Q: An arginine stands out on one strand of the target, a DUF5104 domain-containing protein from Clostridium, amid aromatic, aliphatic and charged residues. The binder is a nanobody, numbered sequentially rather than by an antibody scheme.

The target: MEIKKIIASFIVFSLALFQGCSLNDEYITPDEIAKNQSETIINCVKNKDLDSLKEILCEKLKSKDDIDVEIQELFDFIDGNIISYDEPIGRVRGGKTTPEETILKKAGGHIESIVTDTGRHYLIQFSSCIINKGNEDYIGVYSITILDKDKYDSETGYSEDGAKAFGIELLEPIRE

The starting nanobody: EVQLVESGGGLVQAGGSLRLSCVASGIPIAFHSLAWYRQPPGNERDWVATIGVRKAYYADSVKGRFTVSRDNAKNTLYLQMNSLEPEDTATYYCWDQLNFIWGQGTLVTVSS

Predicted complex (target, then binder):
Amino acid sequence: MEIKKIIASFIVFSLALFQGCSLNDEYITPDEIAKNQSETIINCVKNKDLDSLKEILCEKLKSKDDIDVEIQELFDFIDGNIISYDEPIGRVRGGKTTPEETILKKAGGHIESIVTDTGRHYLIQFSSCIINKGNEDYIGVYSITILDKDKYDSETGYSEDGAKAFGIELLEPIRE
Amino acid sequence: EVQLVESGGGLVQAGGSLRLSCVASGIPIAFHSLAWYRQPPGNERDWVATIGVRKAYYADSVKGRFTVSRDNAKNTLYLQMNSLEPEDTATYYCWDQLNFIWGQGTLVTVSS
């Protein structure tokens, strides 16, 4: 029941991505959903496709007053045009189950070795919920972050200087 | 494998200070949203503070007294706790929102 509800919520989006691949399969697994999210993220960032990126966000994040501005700032954080990157990674990372059902299934991934035509290097990371029984507003991508690999200094650590990273993220506590 | 290990808990007098550490292994933590939670005896786990990519956020009960930070070179999240009160007594846990991983916790006891 809960899996069909989650898949139905994502099937409209996923079918647009999978029409050439999985025509005869009965449904899309959570790992496949996460993989599709990783591919959508890098394609949207590369092509600066605000509307498509916004559609994969969870409702809690999508409904923020300034989300369109934040998405544009995410795109603007990358210097130059993306010319190469490693295969996007997306997979299930954890969850909560009872003997009777899956209550929570969380996912995430990353895109490494992103290179631009100006010679800059980036990493993208993301987190999402695939199943969240009773908390449907959290289903979808709730965190996307971009790291500037050329400005990262492992010895100085994190600071309030946002020049090293930018992210769209839901920072309020989420239910497990 | 990814692990979070808390340390630095102990017994401290009211008005004192304590610094908790959470060391991550298996991944760099530089761009993770990381959080501190605490579980007072006989109560549910409560949010304390979160450090995101750009800024930190605090529960109202700890604002001005607690500071969250991280050291990427040591792959470590910190919670600096000042002006401690008996109500701060709890097991403190770190949480990695990206990987959905909890640490095992470290006990802080504030005596009056």

How is each step judged?

A: Against the best design so far. All structures and outcomes here are computed, and none is a measurement of binding.

Q: The first step is K55R+L98Y, in CDR2 and CDR3. The starting design has no reliable pose, so the old contacts are unknown. Is it correct to say that this variant outperforms it?

A: Correct, it is predicted to bind better, and both replacements carry forward. Binder Y98 hydrogen-bonds to target R93 and H110 and rests against R93 and Q125, while binder R55 only grazes target L171. The tyrosine has the richer contacts, but neither replacement is tested alone.

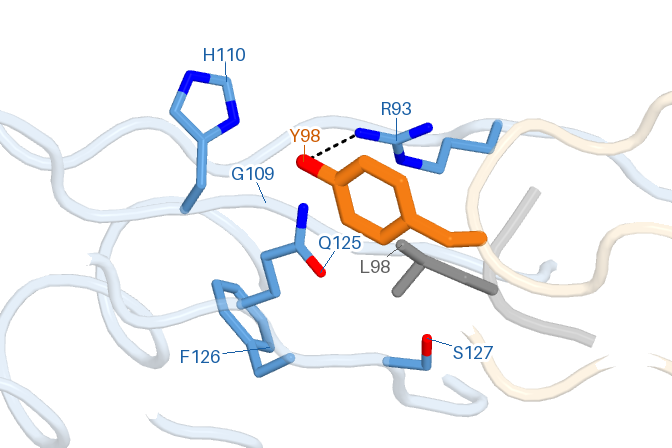
L98Y, with the old side chain in gray and the new in orange, beside target R93, H110 and Q125 in blue. Only one of the repeated predictions is pictured each time, with dashes for its possible hydrogen bonds; the discussion ignores those that don't recur across predictions.

Q: Binder G52, in CDR2, grazes target E169, and binder Y98 has those new contacts. After G52R+Y98W, how well does the nanobody bind?

A: Far less well, by prediction, and no reliable pose emerges. Arginine may not fit in the glycine's space, or tryptophan may disrupt the tyrosine's hydrogen bonds.

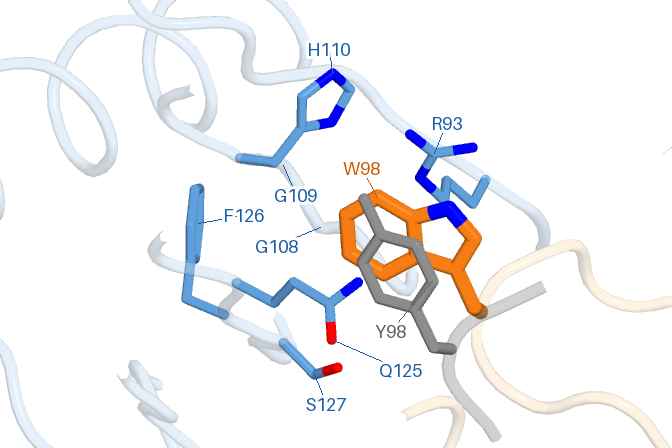
Y98W beside target R93, H110 and Q125.

Q: Binder F31, in CDR1, lies against target L147, Y152, K164 and A165, and binder V53, in CDR2, against target T145, A165 and F166. Would F31K+V53A bind less well than the best design so far?

A: Yes, far less well by prediction, with no dependable placement. Adding a charge and trimming a neighboring side chain could each undermine this largely nonpolar contact.

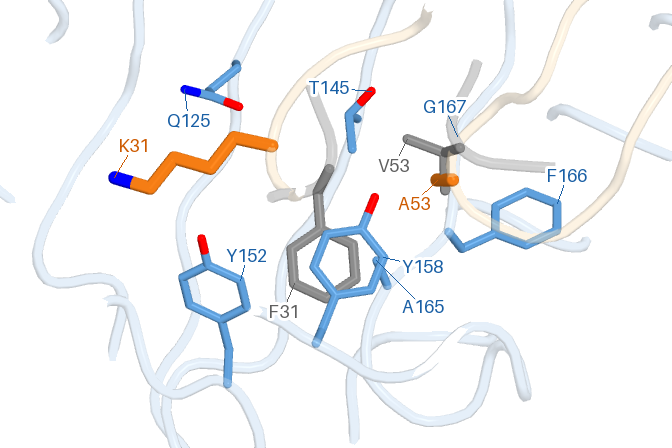
F31K+V53A near target T145, Y152, A165 and F166.

Q: Following F31R alone, which takes the same ring away from target L147 and Y152, how does the binder compare?

A: It is predicted to bind far worse, and the pose again becomes uncertain. A long, positive side chain probably suits this patch poorly, especially beside target K164.

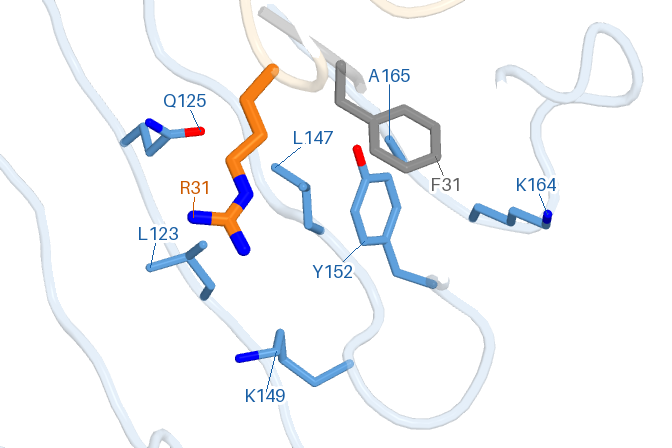
F31R among target L147, Y152, K164 and A165.

Q: G52K replaces only the glycine that grazes target E169. Describe how this variant binds compared with the best design so far.

A: Much more weakly, in the prediction. There is no trustworthy pose to inspect, but crowding or a changed CDR2 shape may outweigh any attraction between lysine and the target's glutamate.

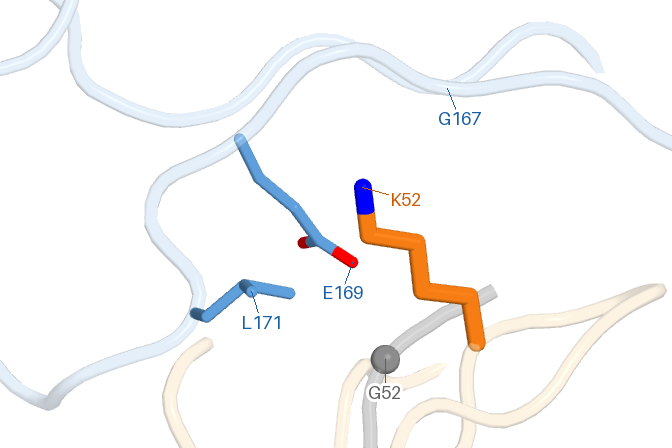
G52K near target G167, E169 and L171.

Q: Binder Y57, in CDR2, leans on target L171. Is it correct to say that Y57L outperforms the best design so far?

A: Correct, the predicted gain is large, and Y57L is kept. Binder L57 contacts target L171 and E172. Binder T50 now meets target L171 and hydrogen-bonds to its backbone, and binder Y98 bonds to the backbone of target G109, although binder S33 loses its bond to target E169. Exchanging the broad ring for leucine plausibly lets CDR2 settle closer.

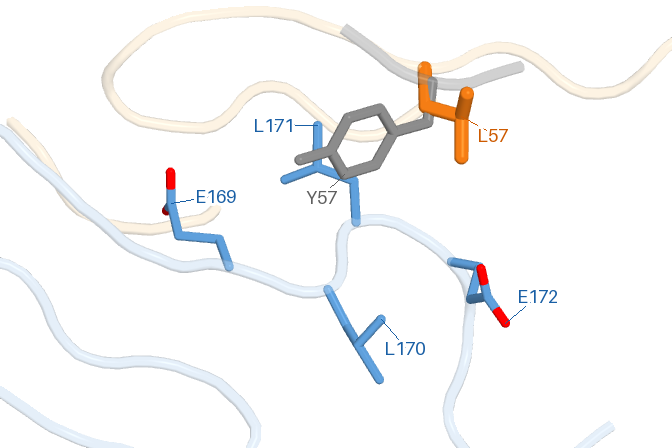
Y57L beside target L171 and E172.

Q: Binder F31 occupies the patch around target L147, and binder G52 now brushes target E169 and L171. After F31L+G52P, how well does the nanobody bind?

A: It is expected to bind far less well, and it has no reliable pose. Leucine may fill the ring's space poorly, or proline may force an unsuitable backbone shape. This step cannot separate the two.

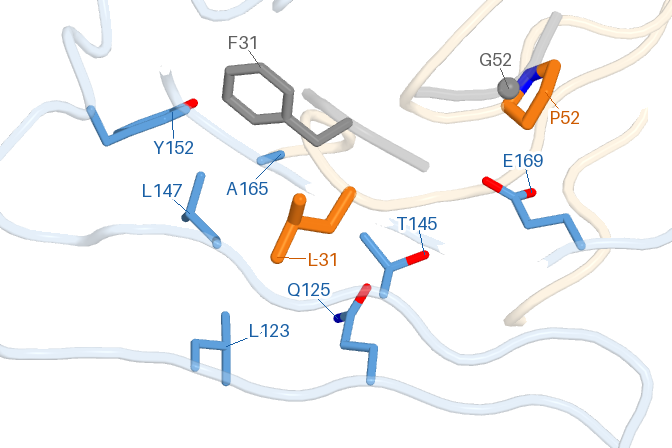
F31L+G52P near target L147, Y152, A165 and E169.

Q: Binder V53 touches target T145, A165 and F166, and binder L57 touches target L171 and E172. Would V53F+L57T bind less well?

A: Yes, the predicted loss is large. Binder F53 keeps a backbone bond to target E169 but loses T145. Binder T57 hydrogen-bonds to the backbone of target L171 but loses E172. Phenylalanine may be too bulky, or threonine too short, and the return of binder S33's bond to target E169 does not compensate.

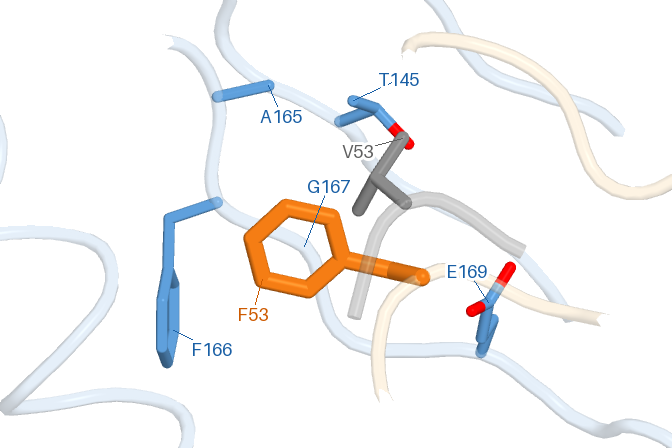
V53F beside target T145, A165, F166 and E169.

Q: Binder R54, in CDR2, rests on target F166, while binder Y98 engages target R93, G109, H110 and Q125. Following R54Y+Y98T, how does the binder compare?

A: Its computed binding is far worse, and the pose shifts. Binder Y54 lies against target S159 and F166, and binder T98 trades the tyrosine's whole network for contact with target Y142. Losing that network is a plausible cause, though either replacement could contribute.

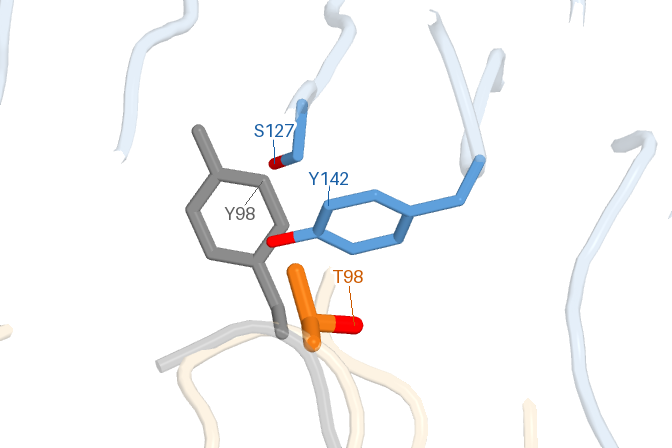
Y98T near target S127 and Y142, with the old binder laid onto the new pose.

Q: F31E puts an acid in place of the ring that meets target L147, Y152, K164 and A165. Describe how this variant binds.

A: More weakly than the best design so far, as modelled. Binder E31 keeps target L147 and A165 but loses Y152 and K164, and binder Y98 drops hydrogen bonds to target R93 and G109. With both charges faring poorly here, the patch seems to prefer a broad, nonpolar face.

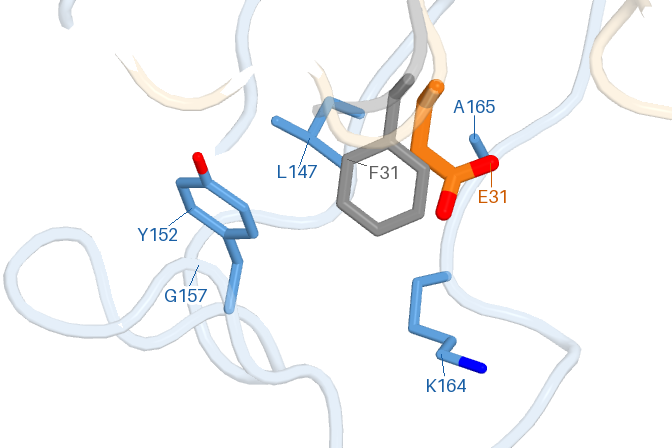
F31E among target L147, Y152, K164 and A165.

Q: Y98V+F100Y changes the tyrosine bonded to target R93, G109 and H110, along with binder F100, also in CDR3, which contacts target R93, G94 and K106. Is it correct to say that this variant outperforms the best design so far?

A: Incorrect, it is predicted to underperform. Binder V98 only skims target R93 and S127, and binder Y100 keeps target R93 and K106 but loses G94. Binder R55 gains a salt bridge to target E70. Valine cannot make the tyrosine's side-chain hydrogen bonds, which may matter, but its effect is not isolated.

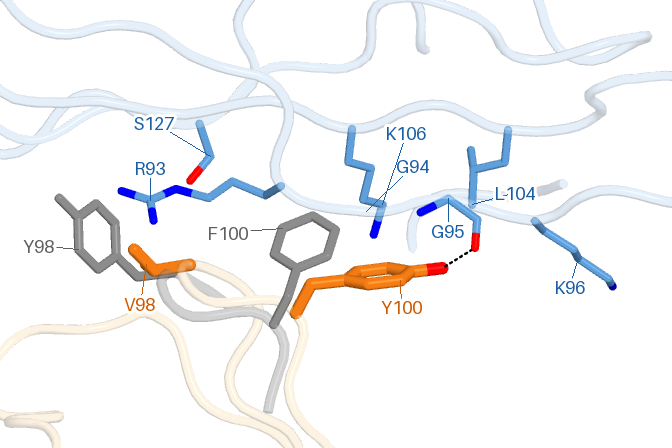
Y98V+F100Y near target R93, G94, K106 and S127.

Q: Binder L57 sits against target L171 and E172. After L57M, how well does the nanobody bind?

A: About as well as before, by prediction, so leucine stays. Binder M57 reaches the same two target residues, suggesting that either medium-sized, nonpolar side chain fits.

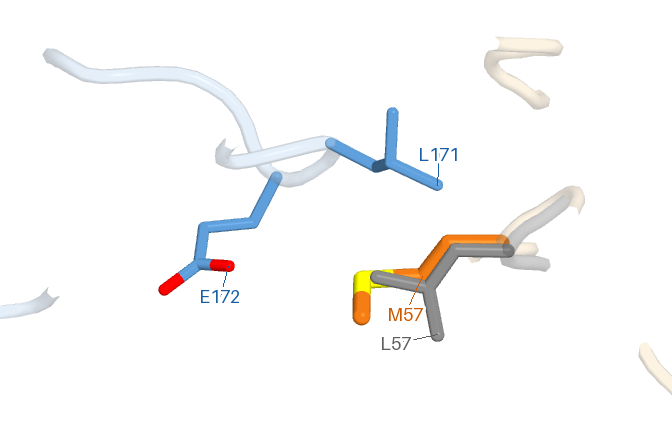
L57M beside target L171 and E172.

Q: Binder A56, in CDR2, brushes target L171, and binder F100 covers target R93, G94 and K106. Would A56T+F100D bind less well?

A: No, it is predicted to bind better, and both replacements carry forward. Binder D100 forms a salt bridge with target K106, while binder T56 still only brushes target L171. Binder S33 regains its bond to target E169, and the backbone of binder N72 bonds to target Y152. The charge pairing is a plausible reason, but neither replacement is tested alone.

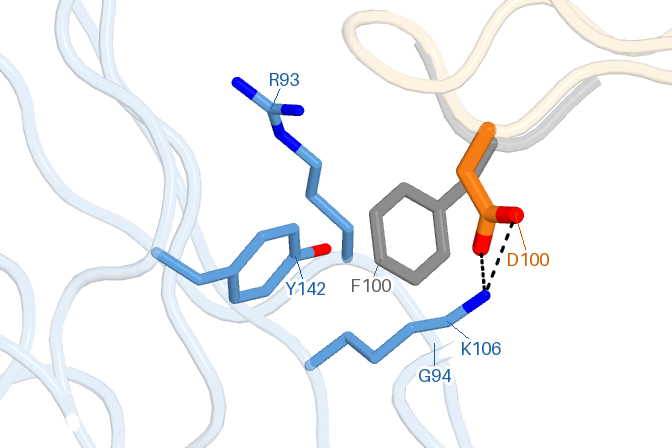
F100D near target R93, G94 and K106.

Q: Binder R54 now forms a salt bridge with target E70, rests on F166 and bonds to the backbone of G167, while binder T56 skims target L171. Following R54Y+T56N, how does the binder compare?

A: It is modelled as binding far worse, in a shifted pose. Binder Y54 lies along target A165, F166, G167 and E169, and binder N56 makes no lasting contact. Binder F31 also loses target K164 and A165. The missing salt bridge and that loosened packing may both contribute.

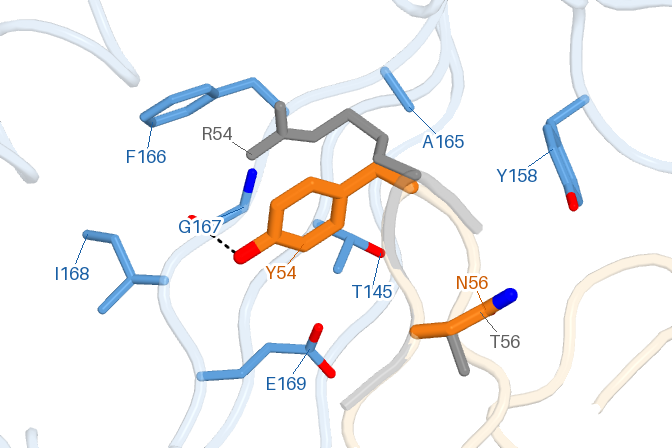
R54Y+T56N near target A165, F166, G167 and E169, with the old binder laid onto the new pose.

Q: Y98R replaces only the tyrosine engaging target R93, G109, H110 and Q125. Describe how this variant binds.

A: Its predicted binding is weaker. Binder R98 keeps the hydrogen bonds to target R93, G109 and H110, but brings a positive charge close to R93 and no longer packs against it. Repulsion and lost packing probably account for the decline. Binder S33 also loses its bond to target E169.

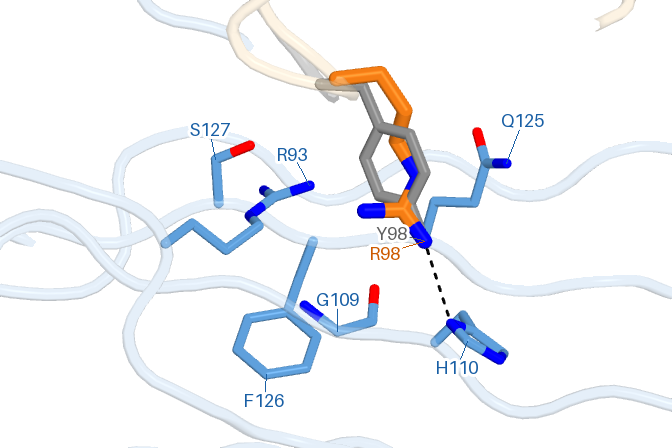
Y98R beside target R93, G109, H110 and Q125.

Q: Binder V53 nestles among target T145, A165, F166 and E169. Is it correct to say that V53A alone outperforms the best design so far?

A: Incorrect, it is expected to bind less well. Binder A53 retains only the backbone bond to target E169, and binder N72 loses its bond to target Y152. Alanine is probably too small to fill the valine's space.

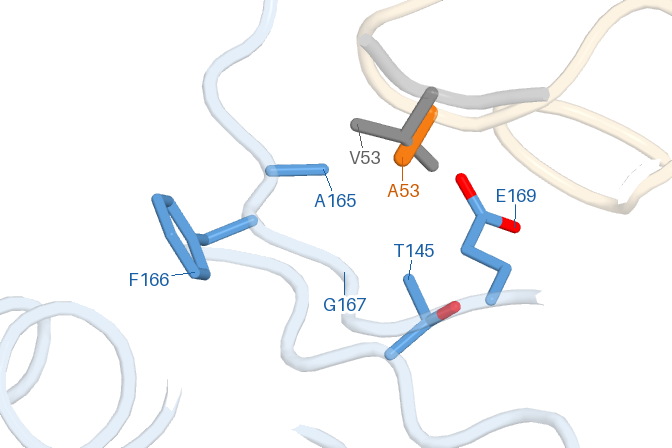
V53A beside target T145, A165, F166 and E169.

Q: Binder G52 lightly touches target E169 and L171, and binder T56 grazes target L171. After G52L+T56F, how well does the nanobody bind?

A: Far less well, as computed, and the pose moves. Binder L52 presses on target E169, binder F56 finds no stable partner, and binder T50 loses its hold on target L171. Leucine may wedge CDR2 away, though phenylalanine could share the blame.

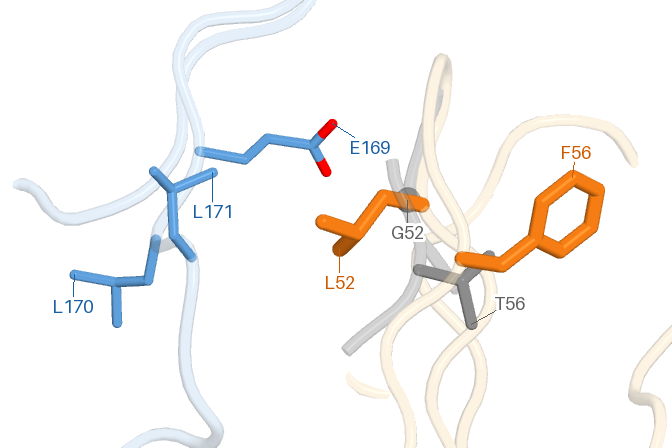
G52L+T56F near target E169, L170 and L171.

Q: Binder S33, in CDR1, hydrogen-bonds to target E169, which binder G52 also brushes. Would S33V+G52R bind less well?

A: Yes, the predicted loss is large, with no dependable pose. Valine lacks serine's hydroxyl, and arginine may crowd the interface, but there are no contacts to confirm either explanation.

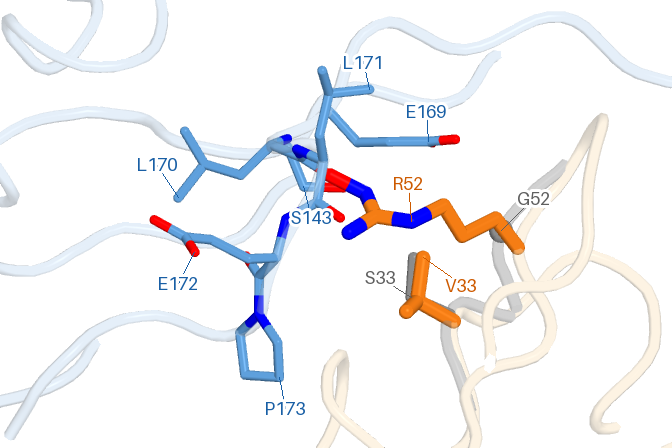
S33V+G52R near target S143, E169 and L171.

Q: Which design is best overall?

A: The one carrying K55R+A56T+Y57L+L98Y+F100D. It is predicted to bind far better than the start, with a confidently modelled interface.

Its sequence: EVQLVESGGGLVQAGGSLRLSCVASGIPIAFHSLAWYRQPPGNERDWVATIGVRRTLYADSVKGRFTVSRDNAKNTLYLQMNSLEPEDTATYYCWDQYNDIWGQGTLVTVSS

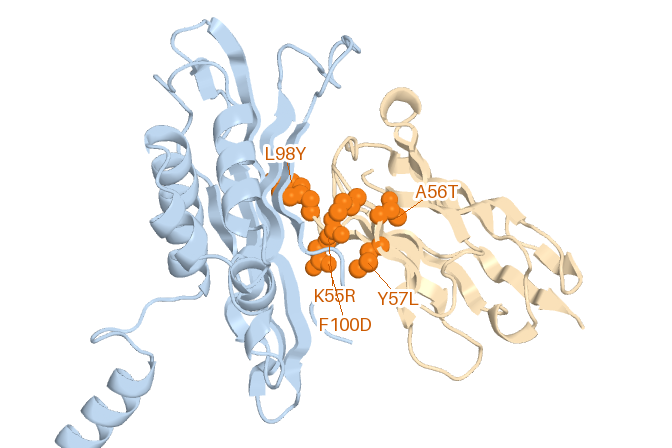
The whole final complex, with the target in pale blue, the binder in pale orange and the side chains that differ from the start as orange spheres.

Q: What does this target want from a binder?

A: The predictions favor two aromatic anchors: binder F31 on the patch around target L147 and Y152, and binder Y98, which both packs and hydrogen-bonds around target R93 and H110. In CDR2 they favor nonpolar side chains of moderate size, with valine at 53 against target A165 and F166, and leucine or methionine at 57 against target L171. The best design also pairs binder R54 with target E70 and binder D100 with target K106, though neither salt bridge is tested in isolation.

They disfavor a charge at binder position 31, trimming 53 to alanine, and an arginine at 98 next to target R93. Binder position 52 appears best left as glycine, since every variant that replaces it is predicted to bind far worse.